Substitutions in a nanobody against ribonuclease VapC

The target is the bacterial ribonuclease VapC: MYTLDTNAIIYFLKGEESAVDVIRPILSQDAPVYVSTITELELFSYSSLTEEDEEKIEVALSMVRIEPLTSHIARIAGDLRRLYSRLATPDSAIAATALFTRSTLITRNTRDFRRIDELSVMPI

The starting nanobody, numbered sequentially along its chain, is: EVQLVESGGGLVQPGRSLTLSCAASGFTIFNVTMGWYRQAPGKQRELVAAIGLRSTKYADSVKGRFTISRDNAKNSIYLQMNSLRPEDTALYYCAAKLFLEEGPYWGQGTQVTVSS

All structures here are computed, and each substitution's effect is judged from the predicted interface, not measured.

What happens if the nanobody takes R54I, K97R and F99D together? R54, in CDR2, rests on target M63. In CDR3, K97 lies against target E52, and F99 sits among target L13, K14, D53, K56 and I57.

Predicted affinity is far lower, and no reliable pose emerges. Burying a carboxylate among the nonpolar groups around F99 is a likely cause, though the three substitutions cannot be separated. The starting sequence remains the working design.

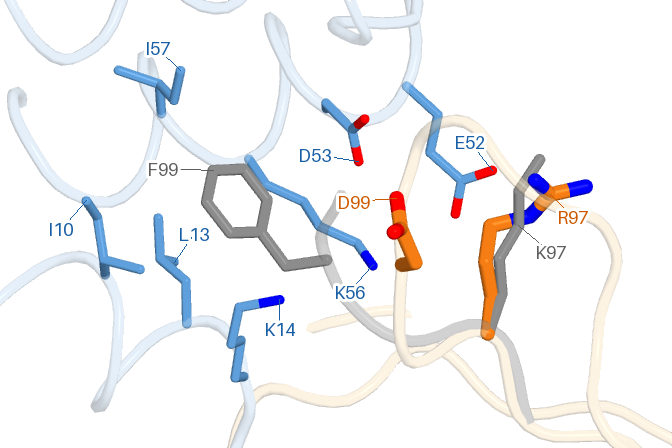
F99D and K97R are overlaid on the earlier pose, with old side chains gray, new ones orange and target residues, including L13, E52 and I57, blue. Only one of the repeated predictions is pictured each time, with dashes for its possible hydrogen bonds; only those that persist from model to model count as bonds in the text.

How does F99Y fare alongside F30E and R54T? F30, in CDR1, touches target F12, V20 and R24.

The variant scores far below the working design and cannot be placed with confidence. Glutamate probably suits F30's largely nonpolar patch poorly, and tyrosine's hydroxyl may be hard to accommodate at position 99.

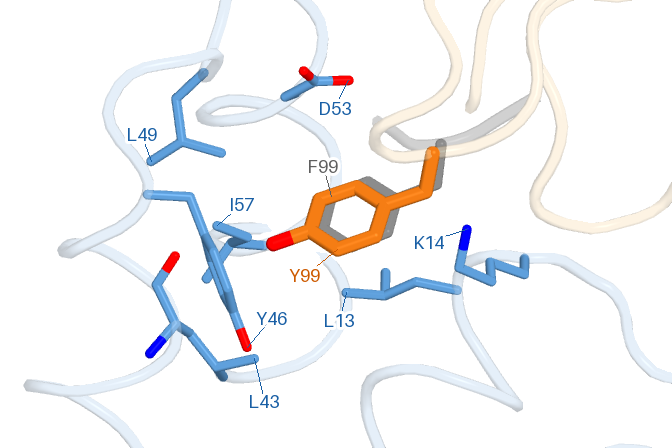
F99Y is shown with target L13, Y46, L49, D53 and I57.

What if K97A and F99V shorten the side chains that meet target E52 and the L13/I57 pocket, respectively?

The modelled interaction gets much weaker, leaving the pose uncertain. Valine is hydrophobic but presumably too short to fill the ring's space, and trimming the lysine may add to the loss.

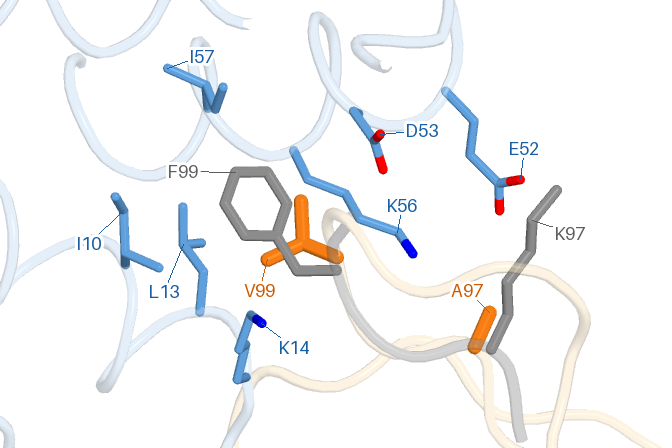
F99V and K97A appear with target L13, E52, K56 and I57.

Binder N31 lies against target F12 and hydrogen bonds to its backbone. What does N31L do?

Predicted affinity is higher, and N31L enters the working design. Leucine gives up the hydrogen bond but stays against F12. Elsewhere, binder L53 gains target V59, while binder F30 loses target V20. A nonpolar side chain probably pays less than an amide to shed water beside the target's ring.

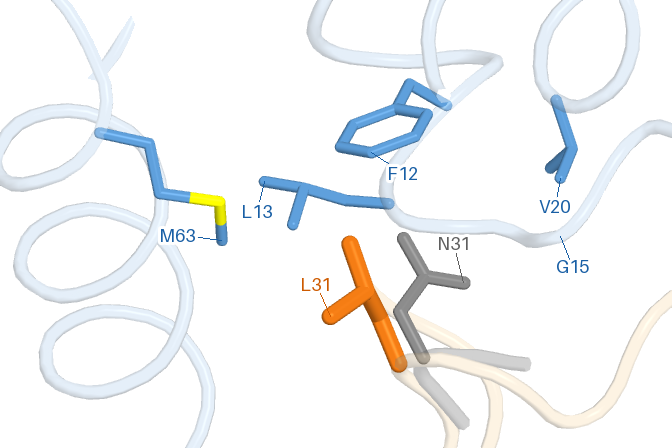
N31L is drawn with target F12, L13 and M63.

Binder T33 both touches and hydrogen bonds to target E52. What follows when T33S removes its methyl group?

Predicted affinity is about the same, so the working design keeps threonine. Serine loses the packing but preserves the hydrogen bond, suggesting that the methyl contributes little.

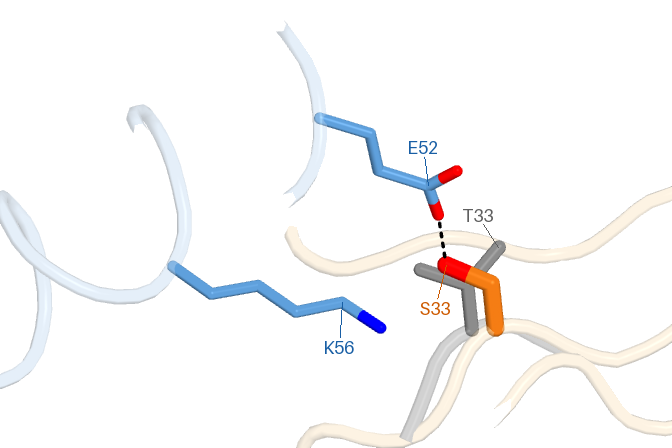
T33S is shown beside target E52 and K56.

How do L31W and R54V fare together? L31 rests on target F12, while R54 only grazes target V59 and S62.

This variant is expected to be a weaker binder. W31 spreads across target F12, L13, V59, A60 and M63 and makes a backbone hydrogen bond with K56, but binder F30 loses target F12 and R24, and V54 finds no lasting partner. The bulky indole may gain its contacts by displacing its neighbor.

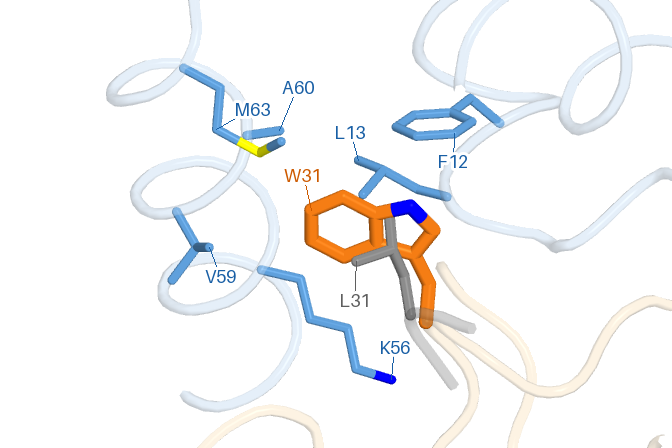
L31W appears among target F12, L13, V59, A60 and M63.

What comes of placing two acids in CDR1 with G26D and L31E? G26 brushes target E17, and L31 meets target F12.

Predicted affinity is much lower, with no dependable pose to inspect. Plausibly, D26 repels target E17 and E31 brings charge to a hydrophobic surface, but this step isolates neither effect.

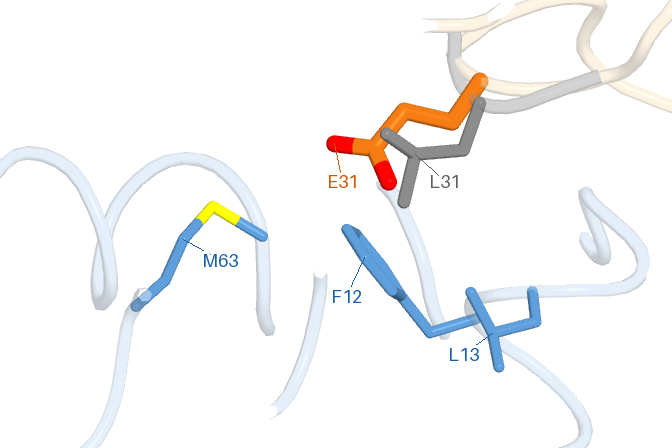
L31E is shown with target F12, L13 and M63.

Binder F30 now touches target F12 and R24, with L31 also against F12. What is the effect of F30Y with L31G?

The pair scores below the working design. Y30 keeps the ring's partners and adds target V20, but G31 makes no stable contact. Binder T33 also loses target E52, although binder K97 picks it up. The missing leucine side chain is the likelier cause.

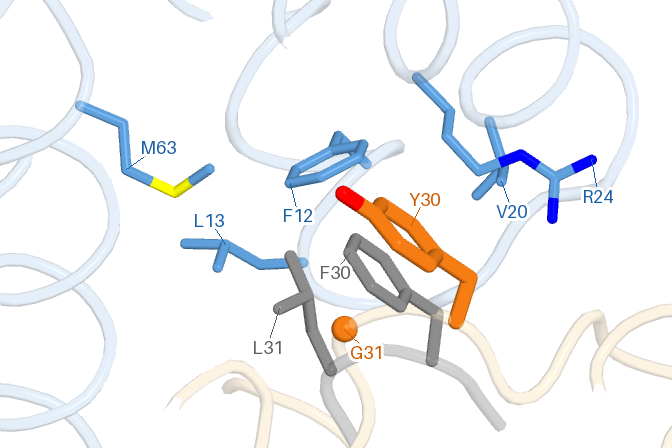
F30Y and L31G are drawn with target F12, V20 and R24.

And what does L31G do alone, taking the leucine off target F12 while F30 stays?

The modelled interaction gets far weaker. G31 again has no steady partner, even as binder F30 regains target V20. Lost hydrophobic packing, perhaps with a floppier loop, would explain this. The milder loss in the previous step suggests that F30Y partly compensates.

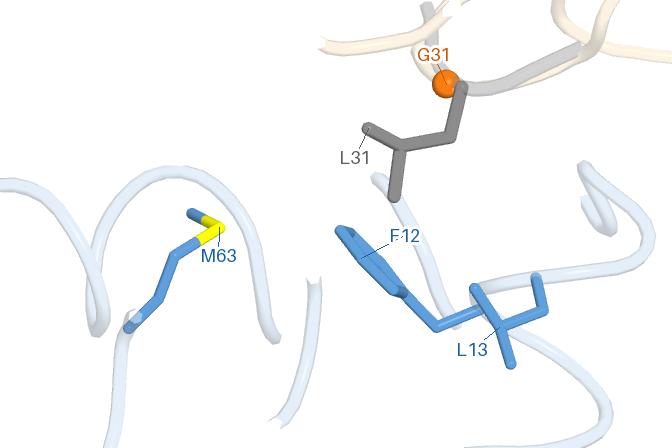
L31G appears beside target F12, L13 and M63.

What about F30K with V32N? F30 leans on target F12 and R24, whereas V32 only skims target L13, K14, G15 and K56.

Predicted affinity is lower. N32 hydrogen bonds to the backbone of target K14, and the backbone of binder G26 to target E17, but K30 holds no consistent contact. The new bonds apparently fail to repay the loss of the ring, and lysine may be unwelcome near target R24.

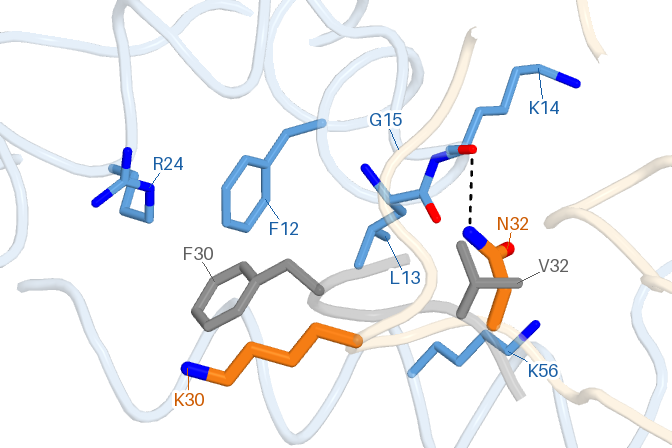
V32N and F30K are shown with target F12, K14 and R24.

How does the nanobody respond to F30Q, L31S and L53Y? F30 and L31 share target F12, and binder L53 sits against target K56 and V59.

It is expected to be a much weaker binder, and its placement is uncertain. Turning both CDR1 residues polar probably strips the hydrophobic cover from target F12. Tyrosine could also crowd the target helix, though its share is unknown.

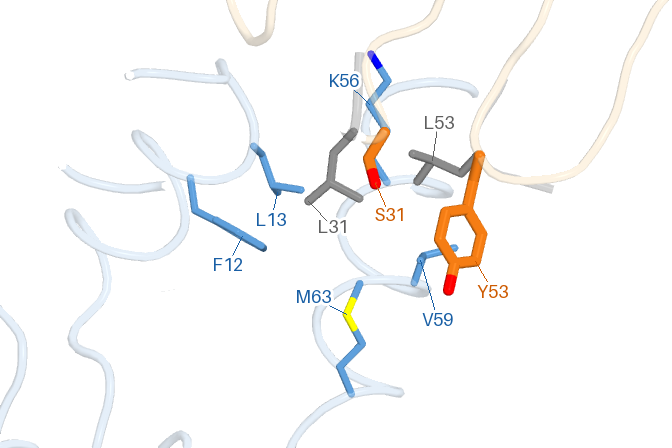
L53Y and L31S are overlaid on the earlier pose near target F12, K56 and V59.

What results from L53F with F99E? L53 contacts target K56 and V59, and F99 is surrounded by target I10, L13, K14, D53, K56 and I57.

The result scores far below the working design and yields no trustworthy pose. As with F99D, an acid in a largely nonpolar pocket near target D53 is the likely problem, so little can be concluded about L53F.

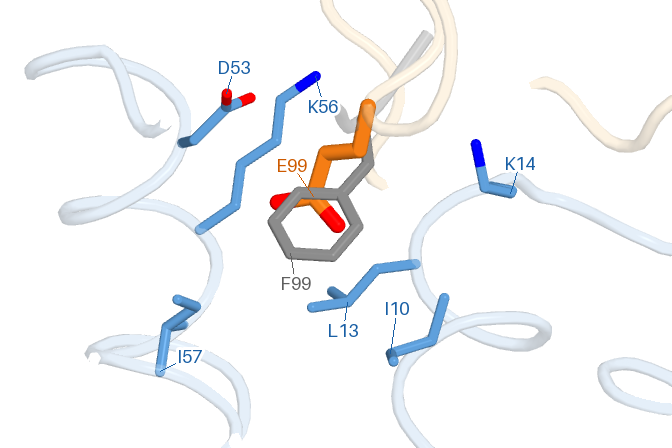
F99E is overlaid on the earlier pose among target I10, L13, D53 and I57.

What happens when T33D replaces the hydroxyl that bonds to target E52 with a carboxylate?

Predicted affinity is essentially unchanged, and T33 stays. D33 leaves E52 and forms a salt bridge with target K56, so one polar interaction seems to stand in for another.

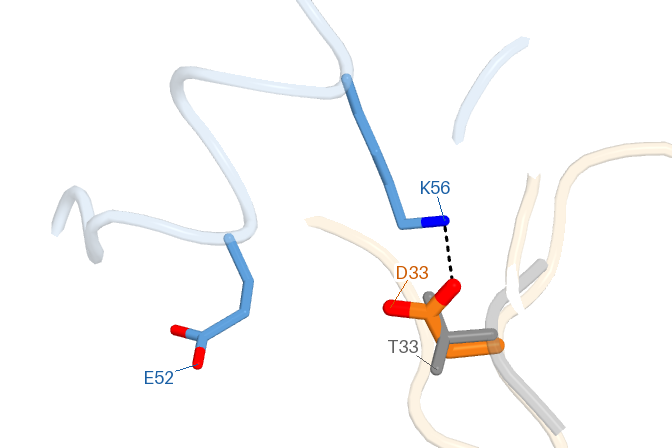
T33D is drawn with target E52 and K56.

How do L53V and K97R fare? L53 lies on target K56 and V59, and K97 has a backbone hydrogen bond with K56.

The modelled interaction gets stronger, and both substitutions are carried forward. V53 keeps leucine's partners and adds target E55, R97 retains the hydrogen bond, and binder R54 gains a salt bridge with target E58. The smaller valine may let CDR2 settle against the helix, but arginine could share the credit.

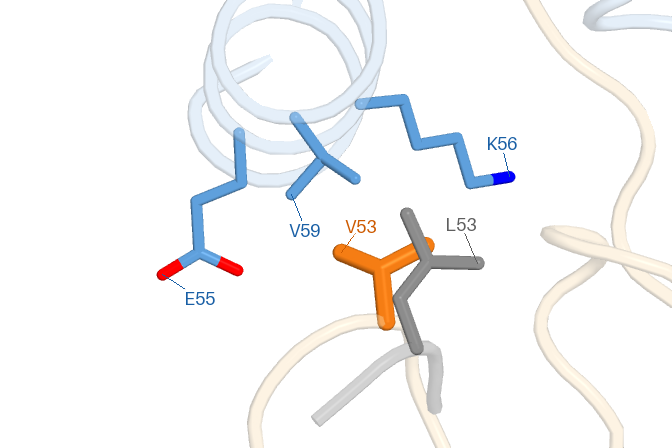
L53V is shown with target E55, K56 and V59.

Binder R54 now pairs with target E58 and touches V59. What does R54Y do?

Predicted affinity is lower. Tyrosine still meets V59 but cannot form the salt bridge, and binder V53 slips off target E55. A positive charge appears to suit this acidic stretch of helix better than a ring does.

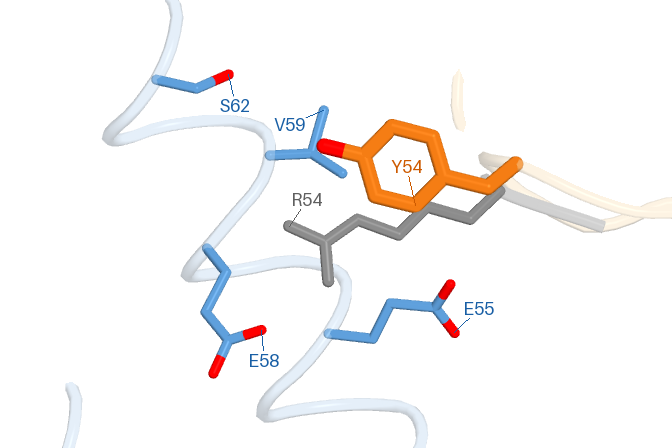
R54Y appears with target E55, E58, V59 and S62.

What is the effect of T28S with F30Y? T28 touches target V20 and shares a backbone-to-backbone hydrogen bond with G15, while F30 rests on target F12 and R24.

The pair scores above the working design and joins it. S28 keeps threonine's interactions and also nestles against target G15, while Y30 adds target V20. CDR1 may fit more closely as a result. That agrees with the earlier hint about F30Y, although neither substitution is isolated here.

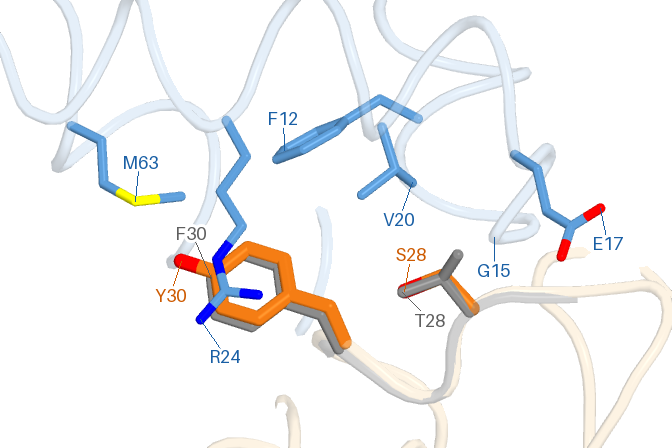
T28S and F30Y are drawn with target F12, G15, V20 and R24.

What follows from G26H, T33S and P104L together? G26 grazes target E17, T33 touches target E52 and hydrogen bonds to both E52 and K56, and P104 has no stable target contact.

This variant is expected to be a stronger binder and becomes the working design. S33 keeps the hydrogen bonds, H26 still only brushes E17, and L104 finds no steady partner. The contacts do not explain the gain, particularly as T33S alone is neutral in the earlier design.

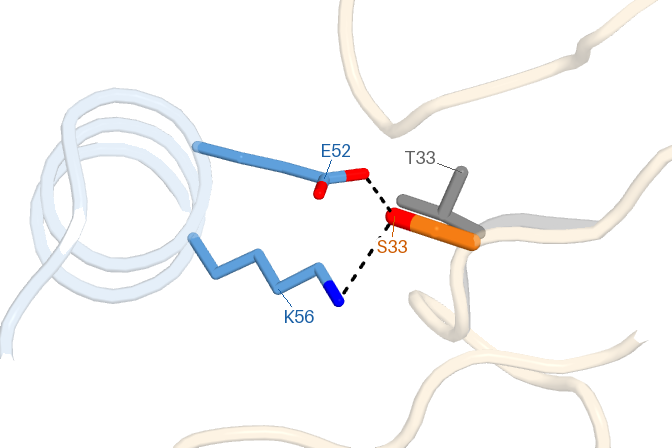
T33S appears with target E52 and K56.

What if L31V and S33M are combined? L31 covers target F12 and L13, and S33 hydrogen bonds to target E52 and K56.

Predicted affinity is far lower. V31 keeps the same partners, but M33 merely leans on E52, without the hydrogen bonds. Binder V53 loses target E55 and K56, and R54 trades its salt bridge for a hydrogen bond to target S62. Methionine's bulk may shift CDR2, though the shorter valine could also contribute.

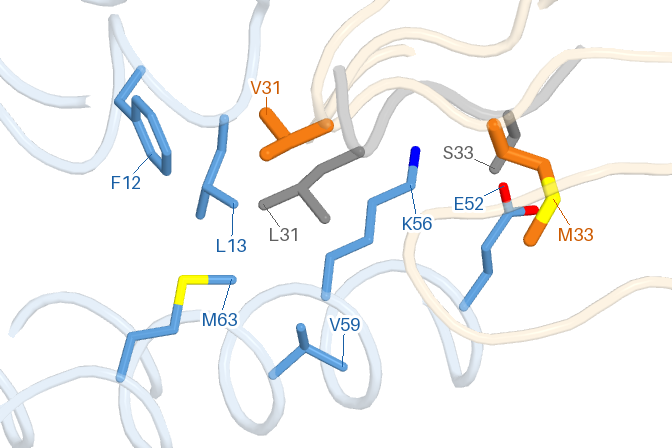
L31V and S33M are shown with target F12, L13, E52 and K56.

How do F99I and L100D fare? F99 fills the pocket around target L13 and I57, while L100 lies against target Y46 and L49.

The modelled interaction gets much weaker. I99 stays in the pocket but loses target I10, K56 and the backbone hydrogen bond with K14. D100 keeps target Y46 and its backbone bond to D53 but loses L49. An underfilled pocket and a charge on a nonpolar patch are both plausible causes.

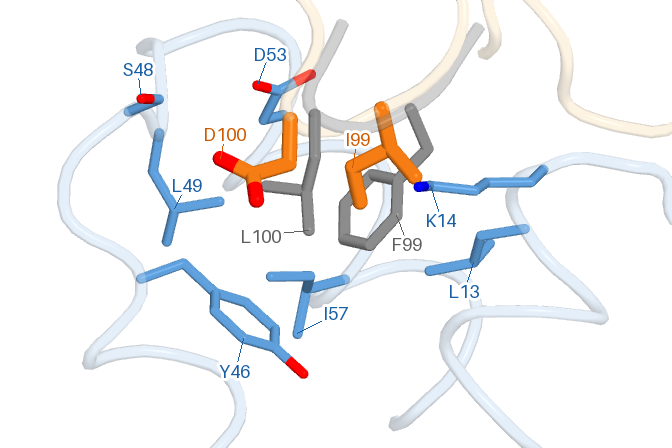
F99I and L100D are drawn with target L13, K14, Y46, L49 and I57.

The best design overall carries G26H, T28S, F30Y, N31L, T33S, L53V, K97R and P104L. Its interface is confidently modelled, and its predicted affinity is far higher than that of the starting nanobody.

Its sequence is: EVQLVESGGGLVQPGRSLTLSCAASHFSIYLVSMGWYRQAPGKQRELVAAIGVRSTKYADSVKGRFTISRDNAKNSIYLQMNSLRPEDTALYYCAARLFLEEGLYWGQGTQVTVSS

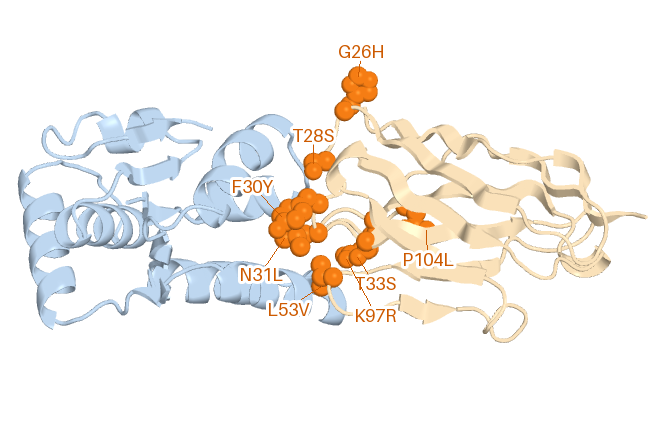
The whole final complex has the target in pale blue, the binder in pale orange and the substituted side chains as orange spheres.

Against VapC, the predictions favor hydrophobic anchors bordered by polar contacts. In CDR3, they favor phenylalanine at 99, in the pocket lined by target I10, L13 and I57, with L100 beside it on target Y46 and L49. Every variant lacking F99 scores far lower, although each also carries other substitutions. In CDR1, they favor an aromatic residue at 30 and leucine at 31 over target F12, with a small residue at 28 against target G15.

Along the target helix from E52 to V59, the preferred binder has a small polar side chain at 33, a compact hydrophobic one at 53, and arginine at 54 to pair with target E58. In the final model, binder R97 also forms salt bridges with target E52 and D53, despite the like charge of nearby K56, and binder E101 pairs with target K14. The predictions argue against acids at the hydrophobic anchors, losing the ring at 30, glycine or tryptophan at 31, and a long nonpolar side chain at 33, with the caution that most of these warnings come from combined substitutions.